Engineering an antibody against muconolactone Delta-isomerase

The target is muconolactone Delta-isomerase from Acinetobacter baylyi: MLFQVRMDVHLPVSMPTDQANQIKSVEKAYSQELQRQGKWRHIWRITGQYSNISIFDVESNEELHTILQGLPLYPYMKIEVMALNRHPSSVRDDDS

The starting antibody Fv, numbered sequentially along each chain, is: VH: EVQLVESGGGLVQPGRSLRLSCTASGFTVSKYAVSWVRQAPGKGLEWVAEIDRYRKKIHTEYAESVKGRFTISRDDSKSIVYLQMNSLRTEDTALYYCTRESRKEVPELPILVRGMDVWGKGTTVTVSS VL: DIQMTQSPSSVSASVGDRVTITCRASQSPIYFLNWYQQKPGKAPKLLIYAVDYLHSGVPSRFSGSGSGTDFTLTISSLQPEDFASYFCQQYLFLPATFGGGTKVEME

This is the structural model for those sequences.
Amino acid sequence: MLFQVRMDVHLPVSMPTDQANQIKSVEKAYSQELQRQGKWRHIWRITGQYSNISIFDVESNEELHTILQGLPLYPYMKIEVMALNRHPSSVRDDDS
Amino acid sequence: EVQLVESGGGLVQPGRSLRLSCTASGFTVSKYAVSWVRQAPGKGLEWVAEIDRYRKKIHTEYAESVKGRFTISRDDSKSIVYLQMNSLRTEDTALYYCTRESRKEVPELPILVRGMDVWGKGTTVTVSS
Amino acid sequence: DIQMTQSPSSVSASVGDRVTITCRASQSPIYFLNWYQQKPGKAPKLLIYAVDYLHSGVPSRFSGSGSGTDFTLTISSLQPEDFASYFCQQYLFLPATFGGGTKVEME
Repeated sequence: MLFQVRMDVHLPVSMPTDQANQIKSVEKAYSQELQRQGKWRHIWRITGQYSNISIFDVESNEELHTILQGLPLYPYMKIEVMALNRHPSSVRDDDS
Repeated sequence: EVQLVESGGGLVQPGRSLRLSCTASGFTVSKYAVSWVRQAPGKGLEWVAEIDRYRKKIHTEYAESVKGRFTISRDDSKSIVYLQMNSLRTEDTALYYCTRESRKEVPELPILVRGMDVWGKGTTVTVSS
Repeated sequence: DIQMTQSPSSVSASVGDRVTITCRASQSPIYFLNWYQQKPGKAPKLLIYAVDYLHSGVPSRFSGSGSGTDFTLTISSLQPEDFASYFCQQYLFLPATFGGGTKVEME
């Protein structure tokens, strides 16, 4: 099942820079492992914001929720989810 | 029986090339990531390269020490994984293991975990003048 | 690259002893932490995955623990077949990295 996910990240201004950088480093590696497993299909920077638009390919909405809750940055995120289907006009294999 | 068998090791001069083969039997190799791990004499283990398949695409990763010199590839129809080693250096001298990475489901974890659950016996590469 | 610092580098122990091996990561690998056993002249064997899950066929005298950057392998009562080298591995960050190893040898 395909989902579009928007993640907006808002770290507290009081968070020490070293702590913030550590969380970001672990988040990046965790995201990259999910991408290698084929669950996190795309990730794009929203230009000008500490935010992304991503495409997930998972078995259910429960799996997606569990993945998002496992993100190191989850406590600092505003998340918007949109379920997707393959469009009948699509010619690309990877739109499914 | 699940098995990995390495071959193609030998003695070569610095700057030369060598190709290692890893033959898999007893499992469907295309369903697993396969890695090369090396161990220099009297030293610890060093991850070298990995080949995997996500959504019908081949993905490869390399240790920084070998990037640009080594190429991992696979022929799933023959159940063989290759490591092409170019521009060999004396520090590449090691016993080279082929390993299978199994993805394991853990109920309380949101992501599959990985472990190298099958290892070959290794093939020795010696790079010396 | 993530540094995996393993201690001690060697330990002398007797059959029946409790042996503890530690592994420290330069950044937290979360739960992406494995342990391997290697006997002389043999390939490594997977012992523990995801910090504390025993691989199939591994005796219950082996256990793993830890969180954050600090992890421990414990052998509760050392057996003759347990004299070997032990390696931790993180695999969250690429390249996946191993600890330097701990040799457990007979006193």

All structures and binding changes here are computer predictions, not laboratory measurements.

The first variant combines heavy Pro110Ala and light Leu94Tyr. The proline rests on target Thr66 and Ile67, the leucine on target Arg36. Predicted binding is about the same, so the starting design remains the baseline, the best design so far. Both replacements keep those contacts, and the alanine adds a backbone hydrogen bond to target Lys39, with no evident net benefit.

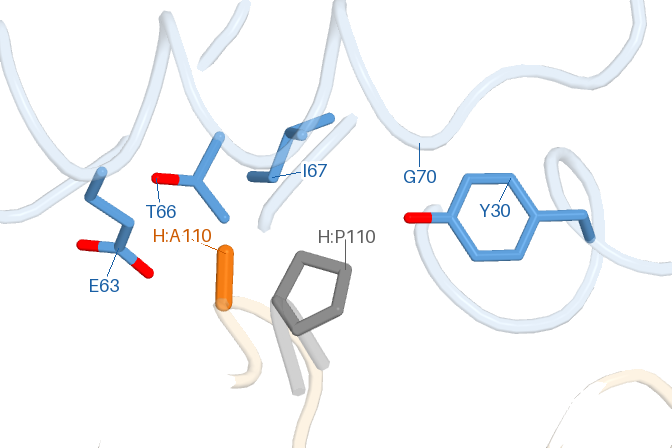
Heavy Pro110Ala near target Thr66 and Ile67, with the old side chain gray, the new one orange and target residues blue. In every panel, a dashed line is a polar contact in that particular model; the text goes by what most predictions agree on, which may be fewer bonds.

Heavy Asp52Trp replaces a residue with no stable target contact, while light Phe93Ile removes a ring lying across target Ser25, Val26 and Ala29. The predicted effect is negative. The tryptophan reaches target Arg36, but the isoleucine retains only Ala29, suggesting that it covers this helix less well.

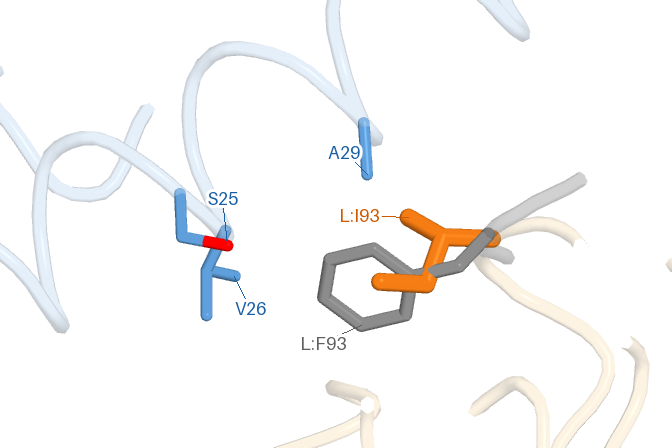
Light Phe93Ile beside target Ser25, Val26 and Ala29.

Heavy Arg55Gln removes a positive charge lying against target Arg41, and light Leu92Tyr enlarges a residue seated on target Ala29 and Tyr30. This variant is predicted to bind far worse. No reliable pose emerges, so contacts cannot explain the result.

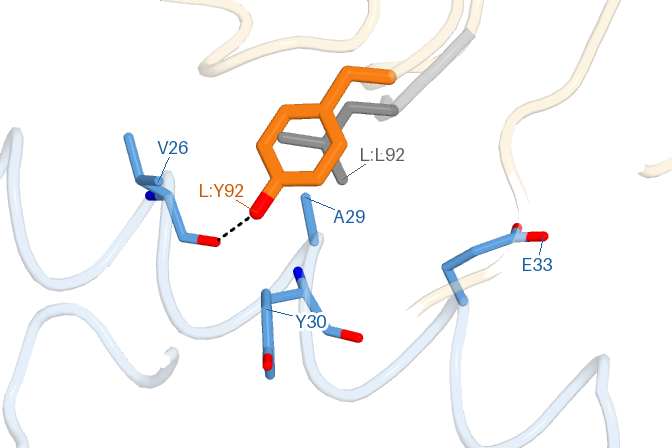
Light Leu92Tyr with target Ala29, Tyr30 and Glu33.

Heavy Leu112Ala trims a side chain touching target Gln37, and light Phe93Ile again removes the ring from target Ser25, Val26 and Ala29. The pair is expected to hurt. The alanine keeps only a backbone hydrogen bond to Gln37, and the isoleucine merely grazes its helix. Lost packing at either site could be responsible.

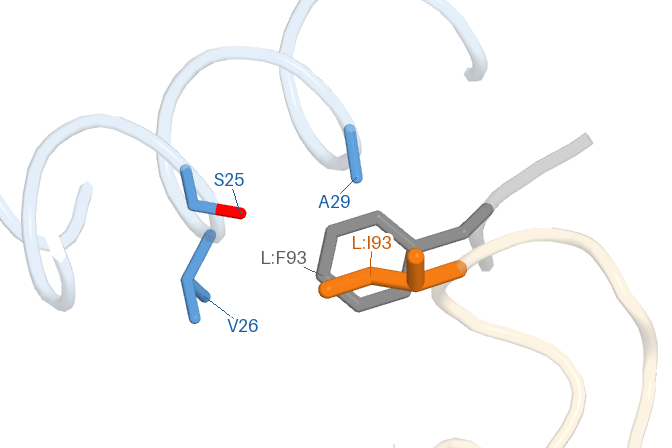
Light Phe93Ile facing target Ser25, Val26 and Ala29.

Heavy Arg103Tyr and heavy Leu112Lys both alter residues that lean on target Gln37. The predicted effect is positive, and both enter the baseline. The tyrosine lies against Gln37, the lysine preserves the backbone bond to it, and light Tyr31 gains a hydrogen bond to target Tyr30. A ring may suit the flat glutamine amide, though neither mutation is tested alone here.

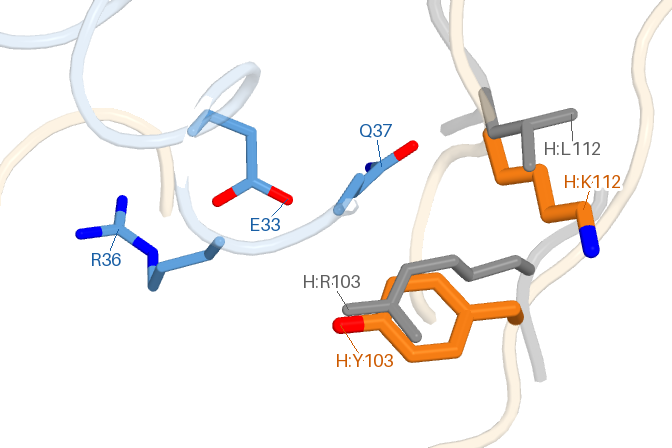
Heavy Arg103Tyr and Leu112Lys around target Glu33, Arg36 and Gln37.

Next, heavy Arg55Gly accompanies heavy Pro110Ala. The arginine now only brushes target Gln35 and Arg41, while the proline sits on target Thr66 and Ile67. The variant is predicted to bind worse. The alanine keeps its neighbors, but the glycine has no lasting contact and may loosen its loop.

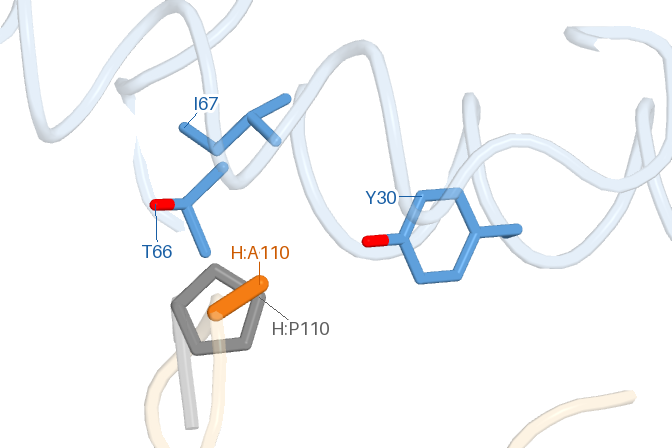
Heavy Pro110Ala beside target Tyr30, Thr66 and Ile67.

Heavy Pro110Ala, over target Thr66 and Ile67, is then paired with heavy Ile111Thr, whose isoleucine touches target Glu33, Leu34, Gln37 and Lys39. Together they are expected to help, and both are carried forward. The alanine holds the proline's contacts, and the threonine settles on target Tyr30 and Leu34. Smaller residues may let this loop fit the helices more comfortably.

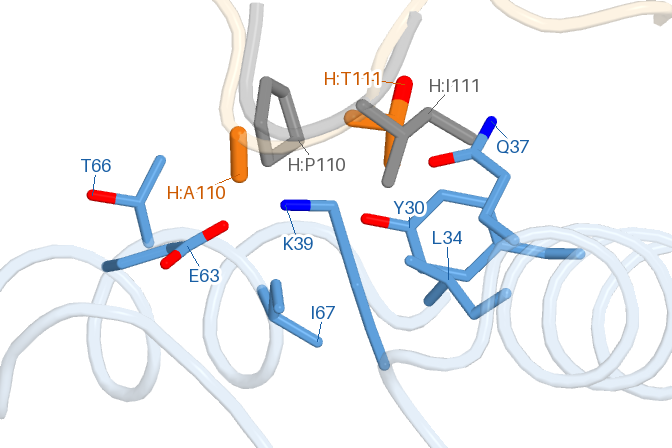
Heavy Ile111Thr and Pro110Ala among target Tyr30, Leu34, Thr66 and Ile67.

Heavy Tyr54Gln takes a ring off target Arg36, and light Tyr31Val removes one that now just skims target Tyr30. The predicted effect is negative. Neither replacement makes a steady contact, and heavy Thr111 loses its packing on target Tyr30 and Leu34, so the cost may extend beyond the mutated sites.

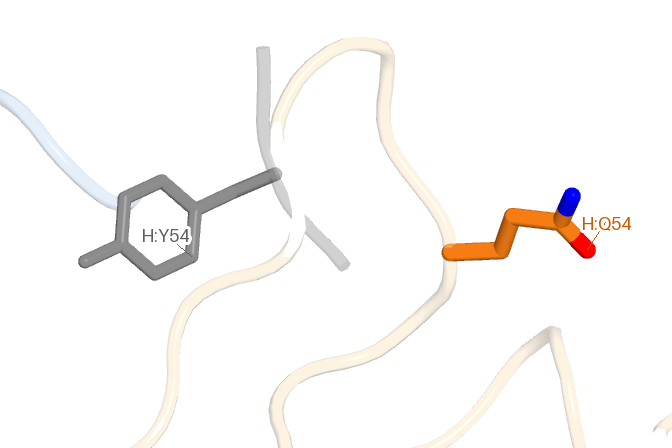
Heavy Tyr54Gln, with the old binder laid onto the new pose.

Light Leu94Tyr changes a contact with target Arg36, while light Ala96Pro alters a residue with no persistent target partner. Predicted binding hardly moves, and the baseline stands. The tyrosine takes over the Arg36 contact and the proline stays uninvolved. A salt bridge from heavy Arg114 to target Glu33 appears, perhaps offset by that arginine's approach to the positive Arg36.

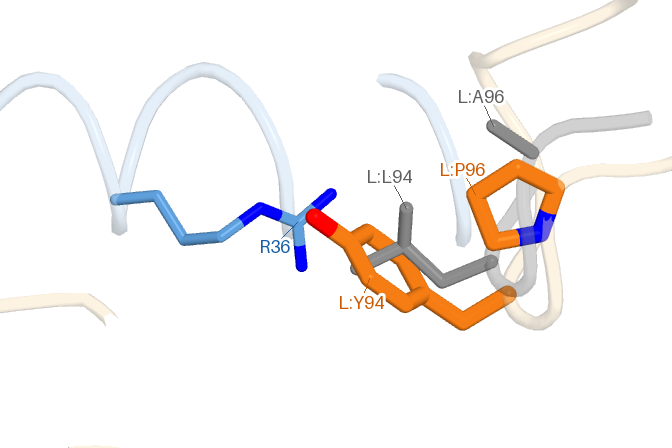
Light Leu94Tyr and Ala96Pro with target Arg36.

Heavy Arg55Ser removes a side chain now hydrogen-bonded to the backbone of target Arg41, and light Ser28Phe enlarges one that grazes target Val26. The combination is expected to hurt badly. The new serine finds no partner, while the phenylalanine meets target Gln22 and Ser25. The pose shifts, and light Gln27 and Ile30 lose contacts on that helix, which probably outweighs the added packing.

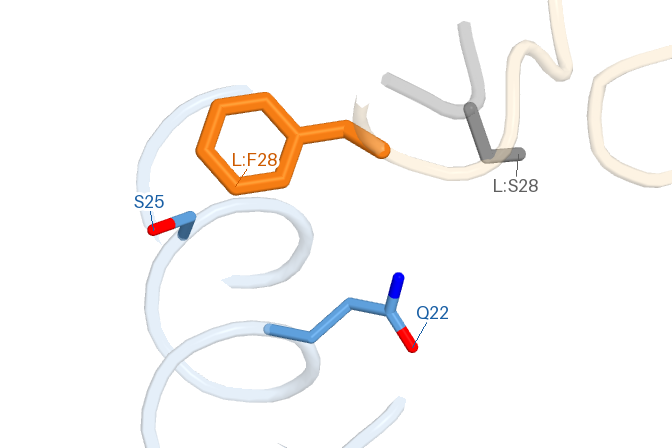
Light Ser28Phe near target Gln22 and Ser25, with the old binder laid onto the new pose.

Heavy Tyr54Gln, at the contact with target Arg36, returns alongside light Gln27Gly, which removes a hydrogen bond to target Ser25. The predicted effect is roughly neutral, and neither is kept. Neither new residue engages the target, so both original contacts appear dispensable in this setting.

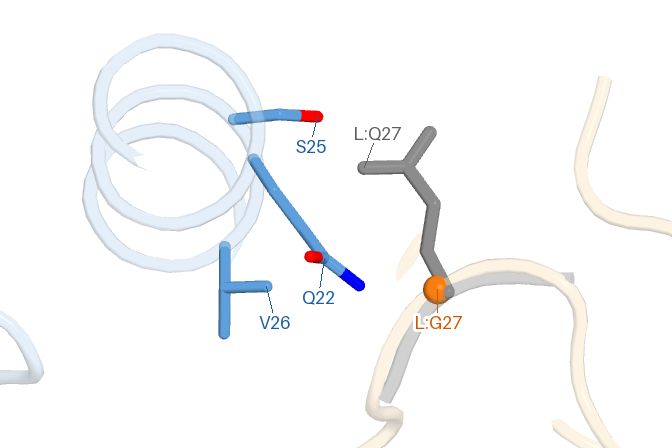
Light Gln27Gly beside target Gln22, Ser25 and Val26.

Heavy Tyr54Asp and light Leu94Tyr both change residues resting on target Arg36. This variant is predicted to bind worse. The new tyrosine maintains its contact, but the aspartate forms no salt bridge. It may be too short to use the opposite charge.

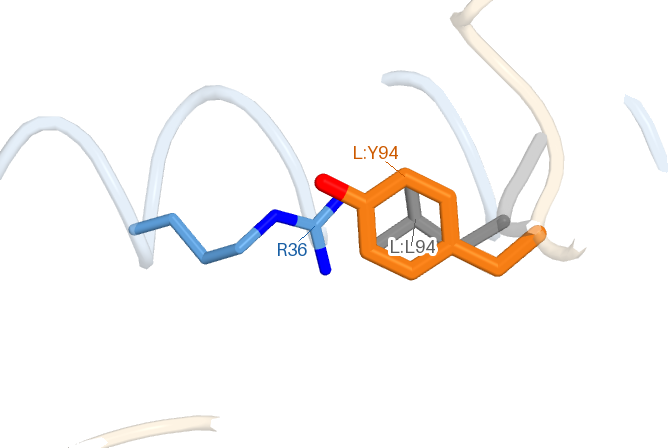
Light Leu94Tyr next to target Arg36.

Light Leu94Tyr, at target Arg36, is now combined with heavy Leu109Arg, whose leucine has no steady target contact. The predicted effect is positive, and both join the baseline. The tyrosine lies on Arg36, the new arginine brushes target Thr66, and light Leu92 regains target Tyr30. Earlier variants containing Leu94Tyr show no gain, hinting at the arginine or the pairing, but its faint contact explains little.

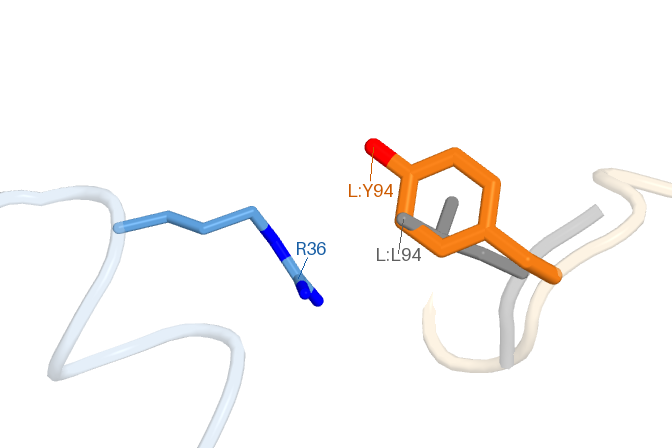
Light Leu94Tyr and target Arg36.

Light Gln27Gly removes the hydrogen bond to target Ser25, and light Leu92Val shortens the side chain on target Ala29 and Tyr30. These mutations are expected to hurt. The valine gains a backbone bond to target Arg36 but loses Tyr30, and light Phe32 and Phe93 also give up packing. The leucine's reach may support this whole hydrophobic cluster.

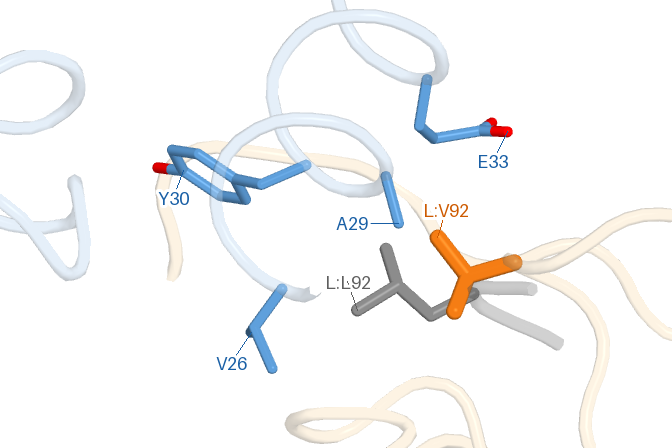
Light Leu92Val near target Val26, Ala29 and Tyr30.

Light Leu92Phe and light Phe93Asn change neighbors that together cover target Ser25, Val26, Ala29 and Tyr30. The predicted effect is strongly negative. The complex is too uncertain for contacts to be read, although crowding at light 92 and loss of the ring at light 93 are plausible causes.

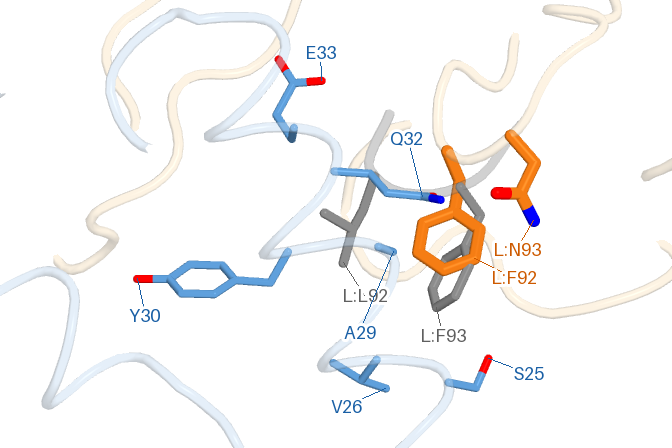
Light Leu92Phe and Phe93Asn with target Ser25, Val26, Ala29 and Tyr30.

Heavy Tyr54Glu replaces the ring on target Arg36, and heavy Lys112Thr changes a residue whose backbone bonds to target Gln37. The variant is predicted to bind worse. The glutamate finds no stable partner. The threonine keeps the bond and adds packing on target Leu34, Lys39 and Ile67, but heavy Ala110 and Thr111 lose contacts, suggesting a less favorable seating of the loop.

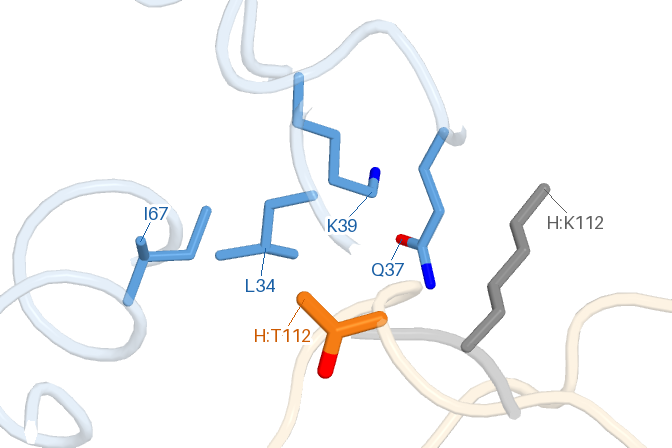
Heavy Lys112Thr among target Leu34, Gln37, Lys39 and Ile67.

Heavy Arg55Gly removes the hydrogen bond to the backbone of target Arg41, while heavy Tyr103Arg restores the original residue against target Gln37. This pair is predicted to bind far worse. The restored arginine forms a salt bridge with target Glu33, but the glycine makes no steady contact, and heavy Ala110 and Thr111 lose some packing. The new charge pair apparently cannot repay those losses.

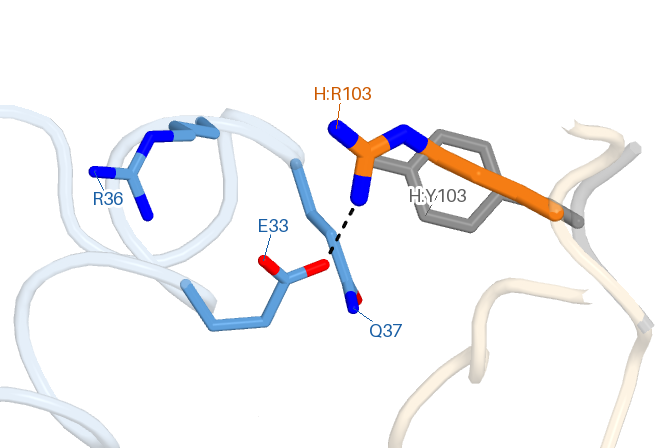
Heavy Tyr103Arg beside target Glu33, Arg36 and Gln37.

The best design carries heavy Arg103Tyr, Leu109Arg, Pro110Ala, Ile111Thr and Leu112Lys, plus light Leu94Tyr. It is predicted to bind far better than the start, with moderate confidence in the modelled interface. Its sequence is: VH: EVQLVESGGGLVQPGRSLRLSCTASGFTVSKYAVSWVRQAPGKGLEWVAEIDRYRKKIHTEYAESVKGRFTISRDDSKSIVYLQMNSLRTEDTALYYCTRESYKEVPERATKVRGMDVWGKGTTVTVSS VL: DIQMTQSPSSVSASVGDRVTITCRASQSPIYFLNWYQQKPGKAPKLLIYAVDYLHSGVPSRFSGSGSGTDFTLTISSLQPEDFASYFCQQYLFYPATFGGGTKVEME

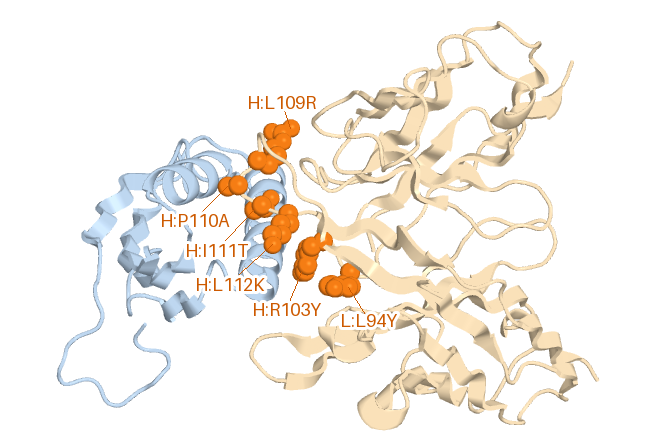
The final complex, with the target pale blue, the binder pale orange and side chains that differ from the start as orange spheres.

The predictions favor a binder that covers the target helix from Ser25 to Gln37. On the light chain, this means hydrophobic Ile30 and Phe32, a medium-sized leucine at 92, an aromatic ring at 93, and tyrosine or leucine at 94 against target Arg36. On the heavy chain, they favor Tyr103 and the backbone of Lys112 at target Gln37, small Ala110 on target Thr66 and Ile67, and Thr111 on target Tyr30 and Leu34. Heavy Arg114 pairs with target Glu33, and heavy Arg55 reaches the backbone of target Arg41 despite their like charges.

Because the mutations come in pairs, individual preferences remain inferences. Still, the predictions argue against replacing heavy Arg55, placing an acid at heavy 54, enlarging or shrinking light Leu92, or removing the ring of light Phe93.